How does an antibody hold a surface that mixes lysines with greasy side chains? The target, a STAS domain-containing protein from Nitrospiraceae, poses that problem. At this site a strand and its loop run beside a helix; lysines call for negative charge, while the isoleucine, valine and leucine between them call for nonpolar side chains. Every structure and binding change here comes from a prediction model's assessment of the interface; none is measured in a lab.

Target sequence: MSAHDLYSKVAITKTKGVIVVTMQPDLDEEGFDTMCKVVLELTAKTKIKAVVLDFSAVDVLNLLEFQSVKAFLASVRLLGAKTAIVSLKAGSVVYLTEVQAETEGINYFFDLDEALQRFGDREAC

Starting antibody, heavy then light variable domain: VH: QVQLQQSGAELVKPGASVKISCKASGVTFTESFMNWVKQRPGKGLEWIGQIDTEDGEINYNGKFKGKATLTADKSSSTAYMQLSSLSSEDSAVYFCARQTLTNLLSGMDYWGQGTSVTVSS VL: DIQMTQTTSSLSASLGDRVTISCRASQDVLKFLNWYQQKPDGTVKLLIYYSKNLESGVPSRFSGSGSGTDYSLTISNLEQEDIATYFCQQDLGFPATFGGGTKLEIK

This is the structural model for those sequences.
């Protein structure tokens, strides 16, 4: 029985009004869609300042995956929460720069601690 | 070993107030929502509300706004619920129940033993 | 408010039986559905969270299933210690709400 599929692939925590989603490299498209629905509902039911996607465990982020992440984070912003991506690997950083995709409204931080300092310890601006 | 220890039974008169405590041990208190649940005899369970023990955010069931007041004291790892203007409909067993902030998919994984409140004229 | 319905309020079964307890939500709860056991002495324990995940220390004869509005708890190989009332609970929206409970008795 695979009773723990979502838990083995995504960690979802709350701290100081911030939801942190720790991405895993083996999360498939169905798992990602489920994660998105879950996070949107959690964001809607409480006062959430920001949603942070932590990519520290993910080595590669391709174009289709990035477009899905961007679309998801846009939905989070419609609920009134700020959005951030943290801990992208160097190759993914270069890629995002080269695609010149509209990243308006998405904050990027080196790691989770930096993002939490920005959002979790003080009011989001 | 995780334990939620609630204060003892209360026998009170209509119109009085009561404050129930819930002391946590064996868990990090500030990594929790502390929930409160009412159970009347022959009735099901009713969620009263929750307090985020890290940042103090409170979410009430609208039915209990004005009836219940939730607080938490980090230094003693204790959550409190005050019930005001008591009437016979408030006679029930009241539980505290913890839900971890470190896995928002989890349920209320630890429950106190319950506190019986009896409102008598 | 999201209403949770357990249509069976009381259930009798024999030791060793397989028992299924149903729970219906008034709207899709996206698998935010938990199951609790309340023993006759009043103590409450979490059995299942997020529709089908078994809480640590809960015997594997308990299982959860369902999605959308329809959920169930199954107890295989019923044991004497399983005498209790079982509650479903949605955790998608505020207020969190419980089903009315299903009291399980051994005949």
């Amino acid at each position: 029985m695979s009773a723990h599929d979502l838990y083995s692939k995504v960690a979802i925590t709350k701290t100081k009004g911030v939801i942190v989603v720790t991405m895993q490299p083996d999360l498939d498209e169905e798992g990602f869609d489920t994660m998105c629905k879950v996070v949107l509902e959690l964001t809607a039911k409480t006062k959430i300042k920001a949603v942070v996607l932590d990519f520290s465990a993910v080595d590669v982020l391709n174009l289709l995956e990035f477009q899905s992440v961007k679309a998801f984070l846009a939905s989070v912003r419609l609920l009134g929460a700020k959005t951030a991506i943290v801990s992208l690997k160097a190759g993914s950083v270069v890629y995002l720069t080269e695609v010149q995709a509209e990243t308006e409204g998405i904050n990027y931080f080196f790691d989770l601690d930096e993002a939490l300092q920005r959002f979790g310890d003080r009011e989001a601006c | 070993q995780v334990q939620l220890q609630q204060s003892g039974a209360e026998l009170v008169k209509p119109g009085a107030s009561v404050k129930i405590s819930c002391k946590a041990s064996g868990v990090t208190f500030t990594e929790s929502f502390m929930n409160w649940v009412k159970q009347r005899p022959g009735k099901g369970l009713e969620w009263i509300g929750q307090i985020d023990t890290e940042d103090g955010e409170i979410n009430y069931n609208g039915k209990f706004k004005g009836k219940a007041t939730l607080t938490a004291d980090k230094s003693s790892s204790t959550a409190y619920m005050q019930l005001s203007s008591l009437s016979s409909e408030d006679s029930a067993v009241y539980f505290c129940a913890r839900q971890t902030l470190t896995n928002l998919l989890s349920g209320m994984d630890y429950w106190g033993q319950g506190t019986s409140v009896t409102v008598s004229s | 408010d999201i209403q949770m319905t357990q249509t069976t309020s009381s259930l009798s079964a024999s030791l060793g039986d397989r028992v299924t307890i149903s729970c219906r939500a008034s709207q899709d709860v996206l698998k935010f559905l938990n199951w609790y056991q309340q023993k006759p002495d009043g103590t409450v324990k979490l059995l299942i969270y997020y529709s089908k995940n078994l809480e640590s220390g809960v015997p594997s004869r308990f299982s959860g299933s369902g999605s959308g509005t329809d959920y169930s708890l199954t107890i295989s190989n019923l044991e004497q210690e399983d005498i209790a009332t079982y509650f479903c609970q949605q955790d998608l929206g505020f207020p969190a709400t419980f089903g009315g409970g299903t009291k399980l008795e051994i005949k």

Residues are numbered sequentially along each chain. In the starting model, heavy D52, D55 and E57 form salt bridges with target K14, and heavy E54 reaches T15 and K16. Heavy L101 and L104 pair backbone to backbone with target K14 and I12. On the light chain, L30, F32 and L92 lie against the helix around V38, E41 and L42, while D91 holds K45. This design is the first template, meaning the best design so far; each mutant is compared with the template of its moment.

Problem: Is the heavy L104E/light L54Y mutant an improvement over the template for binding the target?

Solution: No, it's predicted to be a large step backward, and the template stays. Heavy L104, in CDR-H3, packs on target I12, T13, K14 and L42. Light L54, in CDR-L2, has no steady contact to lose. The model finds no placement it trusts for the mutant, so there are no new contacts to read. A likely reason is that glutamate puts a charge where leucine met nonpolar I12 and L42, though the paired mutation clouds the case.

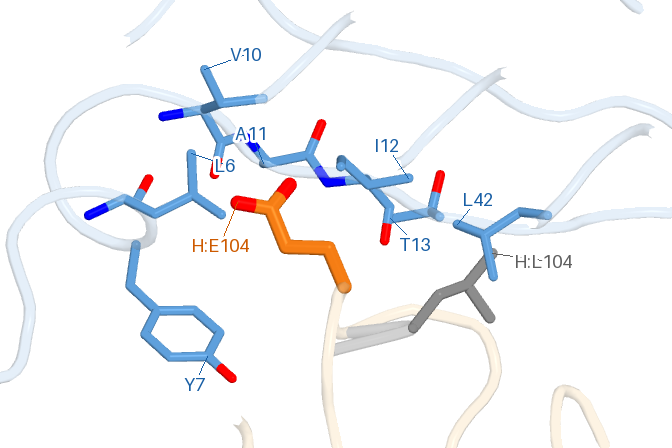
Heavy L104E, with the old side chain in gray, the new one in orange and target residues including I12, T13 and L42 in blue; the variant is laid onto the earlier design's pose. These views use one predicted model apiece and draw its polar contacts as dashes; the text counts only contacts that most of the models share.

Problem: Is it true that heavy N103V/light N53Y would leave binding to the target unaffected?

Solution: No, predicted binding would drop, and by a wide margin; the template is unchanged. Heavy N103, in CDR-H3, only grazes target I12, and light N53, in CDR-L2, packs on target Y7. With both mutations the model loses confidence in the docked arrangement. The old contacts are too modest to explain so large a fall, and nothing here separates the two mutations.

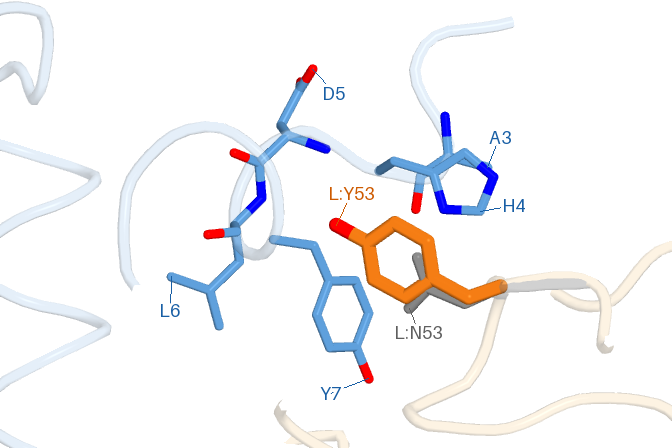
Light N53Y near target H4, D5 and Y7, laid onto the earlier design's pose.

Problem: Is heavy E54Q/light L92A a neutral change as far as binding goes?

Solution: No, it's predicted to be detrimental, and the template stands. Heavy E54, in CDR-H2, hydrogen-bonds to target T15, packs on T15 and K16, and hydrogen-bonds to the K16 backbone. Q54 keeps the backbone bond and the T15 packing but loses the rest. Light L92, in CDR-L3, packs on target E41; A92 makes only slight contact with E41 and K45. Plausibly, losing a negative charge near lysine and trimming a nonpolar side chain both cost something, but the shares can't be told apart.

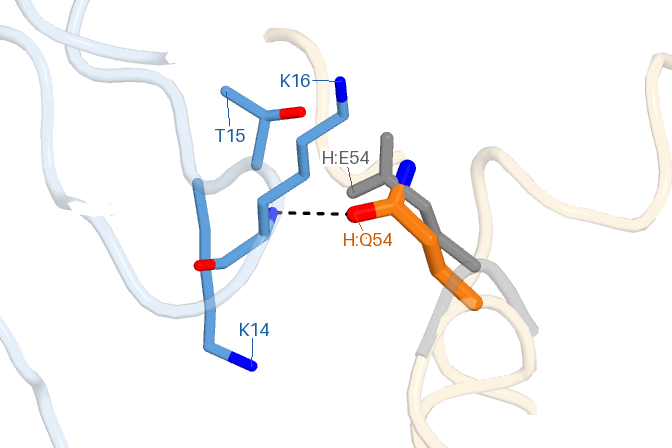
Heavy E54Q beside target K14, T15 and K16.

Problem: Does light N53V/light F94W weaken or strengthen binding to the target?

Solution: Weakens, according to the prediction, so the template is kept. Light F94, in CDR-L3, packs on target K45 and T46, whereas W94 merely brushes K45. V53 touches H4 and Y7 lightly where N53 packed on Y7. Elsewhere, heavy E57 loses its hydrogen bond to the K47 backbone and light F32 leaves V38, while heavy N103 gains a hydrogen bond to Y7. The larger tryptophan ring may fit poorly in phenylalanine's place, but N53V could share the blame.

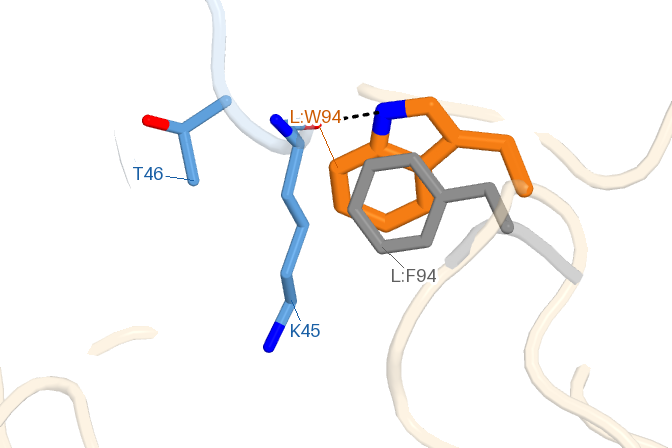
Light F94W beside target K45 and T46.

Problem: I'm deciding whether to order the heavy D55E/heavy L104Y mutant of this binder. Does it bind the target better or worse than the template?

Solution: Worse; predicted binding drops sharply, and the template remains. Heavy D55, in CDR-H2, bridges to target K14, packs on K16 and hydrogen-bonds to the G17 backbone. Heavy L104 fills its nonpolar spot by I12 and L42. The mutant yields no trustworthy pose. D55E preserves the charge, so the likelier burden is tyrosine, bulkier than leucine and carrying a polar hydroxyl, though the pair doesn't prove it.

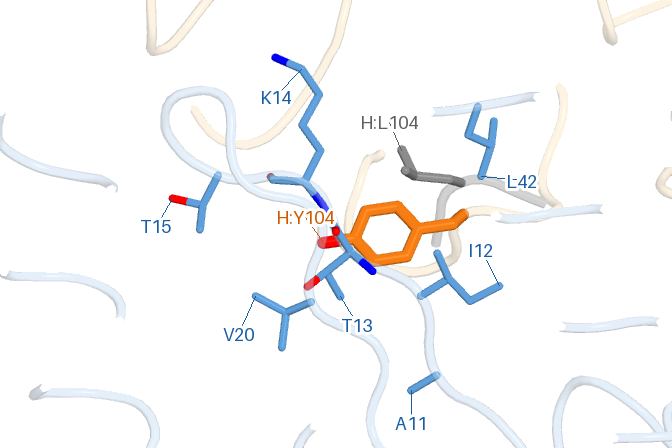
Heavy L104Y near target I12, T13, K14 and L42, laid onto the earlier design's pose.

Problem: Is the heavy S106H/light N53R mutant an improvement over the template for binding the target?

Solution: No, it's predicted to be on par, and the template carries on without these mutations. Heavy position 106, in CDR-H3, has no steady target contact as serine or as histidine. Light R53 still packs on target Y7 and adds a salt bridge with D5, as opposite charges allow. Heavy T102 also gains a hydrogen bond from its backbone to T13. The contacts don't show why these additions bring no predicted gain.

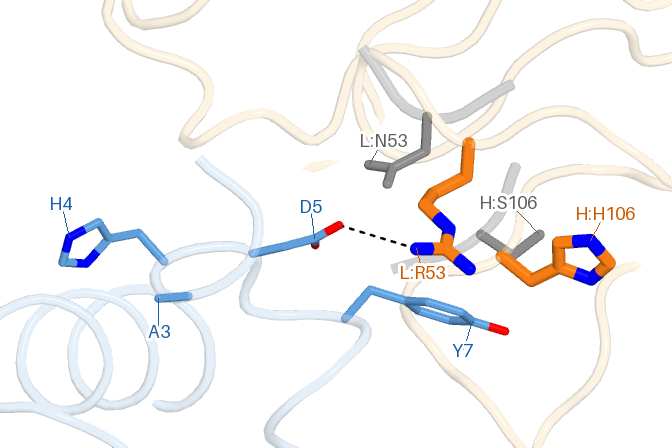
Light N53R and heavy S106H, with target residues including H4, D5 and Y7.

Problem: Is it true that heavy L101Y/light F94K would leave binding to the target unaffected?

Solution: No, predicted binding would fall a long way, so the template holds. Heavy L101, in CDR-H3, pairs backbone to backbone with target K14 and packs on it; light F94 packs on K45 and T46. No confident arrangement survives the double mutation. One probable cost is K94, which would set a positive charge beside K45, also positive. L101Y may contribute too.

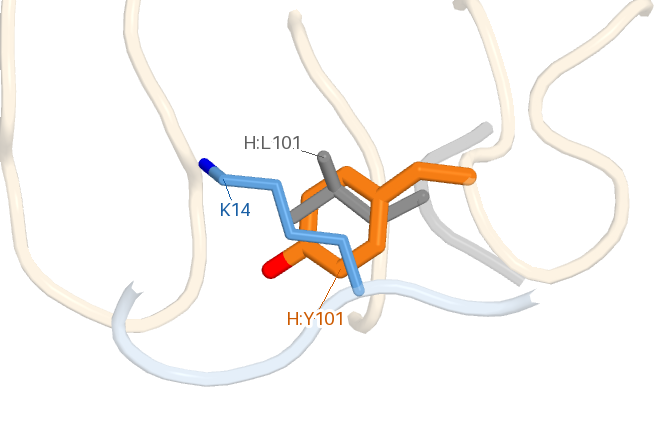
Heavy L101Y beside target K14.

Problem: Is heavy S106D/light L30T a neutral change as far as binding goes?

Solution: Yes, it's predicted to be about neutral, and the template is retained. D106, like S106, makes no steady contact with the target. Light L30, in CDR-L1, packs on target E41, while T30 packs on K37 instead. Around them, light F32 picks up packing on E41 and heavy L104 on I19. These new contacts may make up for the one lost.

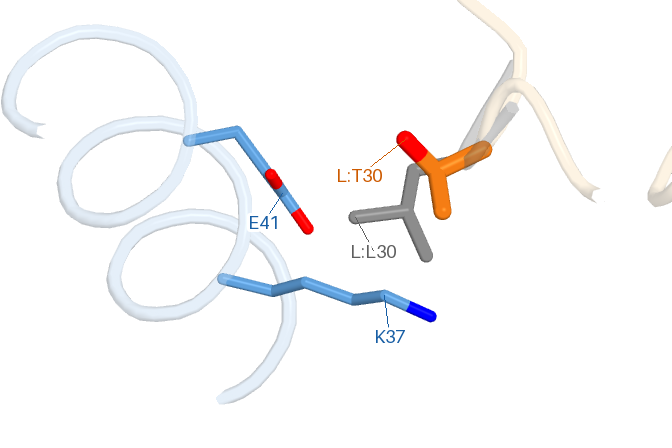
Light L30T beside target K37 and E41.

Problem: Does heavy L101T/light G93T weaken or strengthen binding to the target?

Solution: Strengthens, in the model's estimate, and both mutations enter the template. Heavy T101 keeps the backbone-to-backbone hydrogen bond with target K14 but gives up leucine's packing there. In CDR-L3, light G93 makes faint contact with K45, and T93 makes equally faint contact with E41. The contact list, if anything slightly shorter, doesn't explain the gain, and the two mutations are not tested apart.

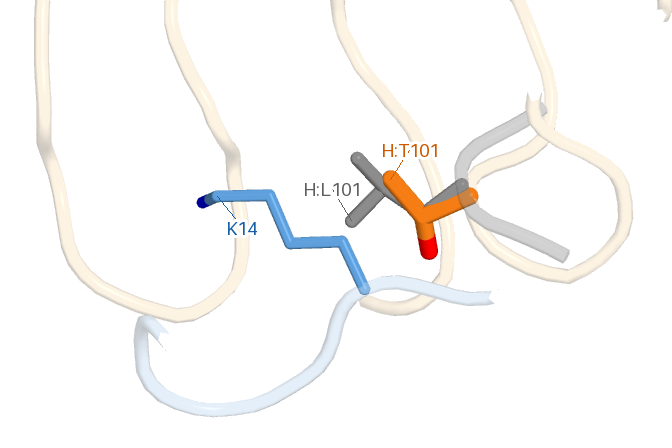
Heavy L101T beside target K14.

Problem: I'm deciding whether to order the heavy L104N/light F32Y mutant of this binder. Does it bind the target better or worse than the template?

Solution: Worse; predicted binding drops heavily, and the template, now with heavy T101 and light T93, stays put. Heavy L104 still packs on target I12, T13, K14 and L42, and light F32, in CDR-L1, packs on V38 and L42. The model can't place the mutant with confidence. Both replacements bring polar groups toward nonpolar side chains, which probably hurts, but how much each contributes is unknown.

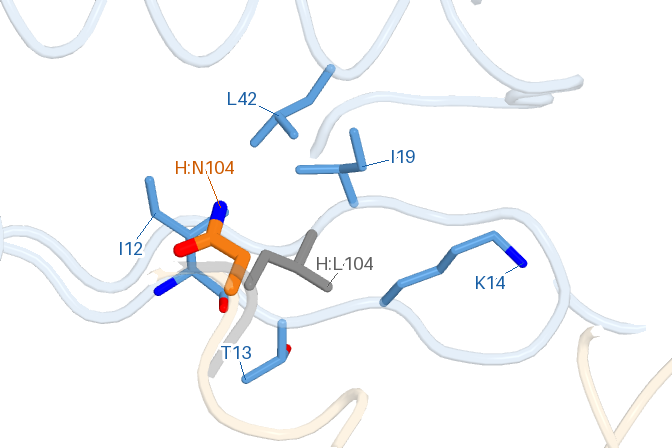
Heavy L104N near target I12, I19 and L42, laid onto the earlier design's pose.

Problem: Is the heavy D52Y/heavy D55R mutant an improvement over the template for binding the target?

Solution: No, it's predicted to be a big step backward, and the template is untouched. Heavy D52 and D55, both in CDR-H2, each form a salt bridge with target K14. The mutant removes both negative charges and gives no reliable pose. R55 would also bring positive charge toward a lysine, so repulsion is a reasonable suspicion.

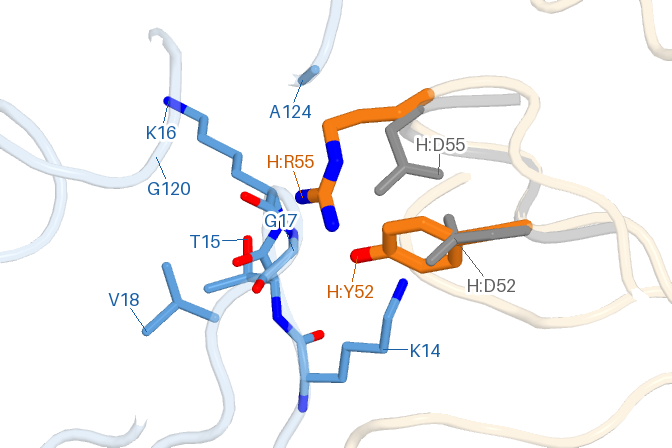
Heavy D52Y and D55R near target K14, K16 and G17, laid onto the earlier design's pose.

Problem: Is it true that heavy T102E/heavy N103F would leave binding to the target unaffected?

Solution: No, predicted binding would drop, and the template goes forward as it was. Both positions sit in CDR-H3. T102 skims target I12 and T13; E102 skims the same two and K14. N103 barely meets I12, but F103 packs on S8 and V10, and heavy T101 gains packing on K14. On paper the mutant has more contacts, so they don't explain the loss.

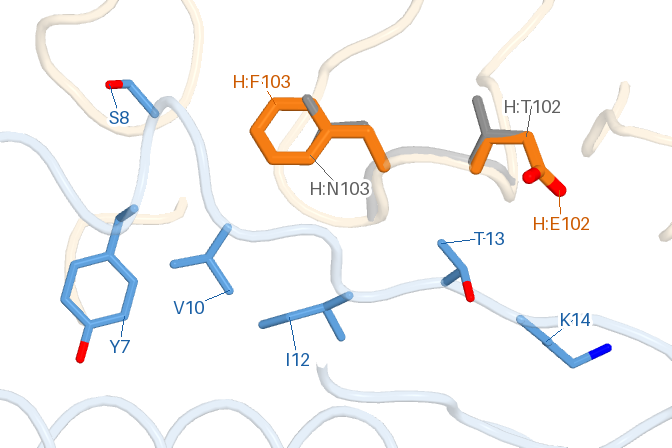
Heavy T102E and N103F near target S8, V10, I12 and K14.

Problem: Is heavy T102R/light F32V a neutral change as far as binding goes?

Solution: No, it's predicted to be beneficial, and both mutations join the template. In place of T102's light touch on target I12 and T13, the R102 side chain hydrogen-bonds to the K14 backbone. Light V32 keeps the packing on V38 but lets go of L42. Heavy T101 now packs on K14, heavy E57 on T46, and heavy L105 on I12 rather than Y7. Arginine's long, polar side chain may account for the new hydrogen bond, but the gain belongs to the pair.

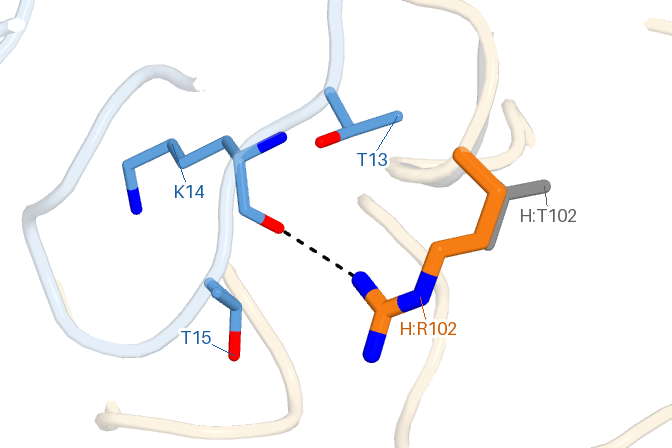
Heavy T102R beside target T13, K14 and T15.

Problem: Does heavy D55T/light F94N weaken or strengthen binding to the target?

Solution: Neither; it's predicted to hold steady, and the template keeps D55 and F94. T55 gives up the salt bridge with target K14 for slight contact with K16 and G17, and heavy E54 loses its hydrogen bond to T15. In return, the light N94 side chain hydrogen-bonds to the K45 backbone and still packs on K45, while light Y49 reaches Y7. The new polar contacts may offset the lost charge pairing.

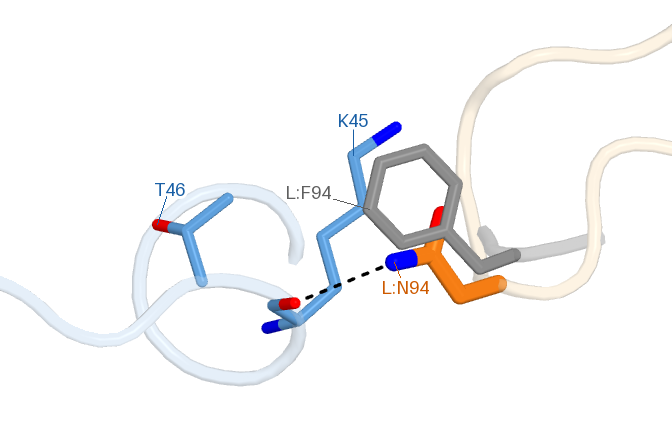
Light F94N beside target K45 and T46.

The last template is the overall best: the starting antibody with heavy L101T and T102R and light F32V and G93T. It is predicted to bind far better than the start.

Final antibody, heavy then light variable domain: VH: QVQLQQSGAELVKPGASVKISCKASGVTFTESFMNWVKQRPGKGLEWIGQIDTEDGEINYNGKFKGKATLTADKSSSTAYMQLSSLSSEDSAVYFCARQTTRNLLSGMDYWGQGTSVTVSS VL: DIQMTQTTSSLSASLGDRVTISCRASQDVLKVLNWYQQKPDGTVKLLIYYSKNLESGVPSRFSGSGSGTDYSLTISNLEQEDIATYFCQQDLTFPATFGGGTKLEIK

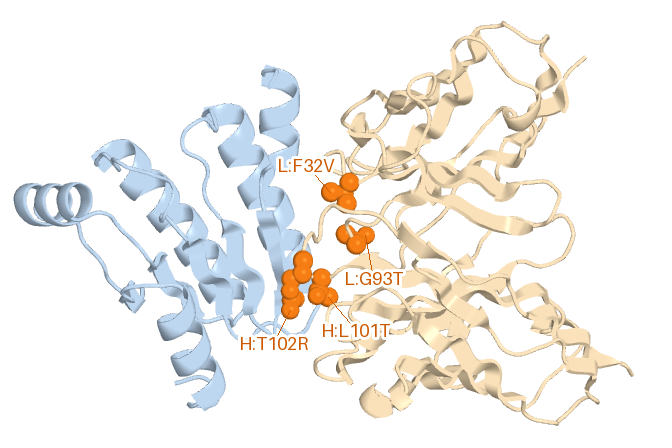
The whole final complex, with the target in pale blue, the binder in pale orange and the side chains that differ from the start as orange spheres.

What does this target want from a binder? The predictions favor a nonpolar, leucine-sized side chain at heavy 104, against I12 and L42: glutamate, tyrosine and asparagine all appear in mutants that fall far behind, though always with a partner mutation. They also favor acids in CDR-H2 facing the lysines. D52 and E54 change only in losing pairs, and E57 is never varied. D55 is less strict, since threonine is tolerated alongside light F94N, but arginine there looks risky.

In CDR-H3, threonine at heavy 101 and arginine at 102 belong to the predicted gains, each with a light-chain partner, while tyrosine at 101 and glutamate at 102 sit in losing pairs. Heavy 106 touches nothing steadily and seems free to vary.

On the light chain, a modest nonpolar side chain suits position 32, by V38. Position 94, by K45, accepts phenylalanine or asparagine, whereas lysine and tryptophan appear only in losing pairs. Position 53 accepts asparagine or arginine, and L92 is best left unshortened. Above all, the predictions advise against putting polar groups into the I12 and L42 patch, or positive side chains where they would directly face the target's lysines.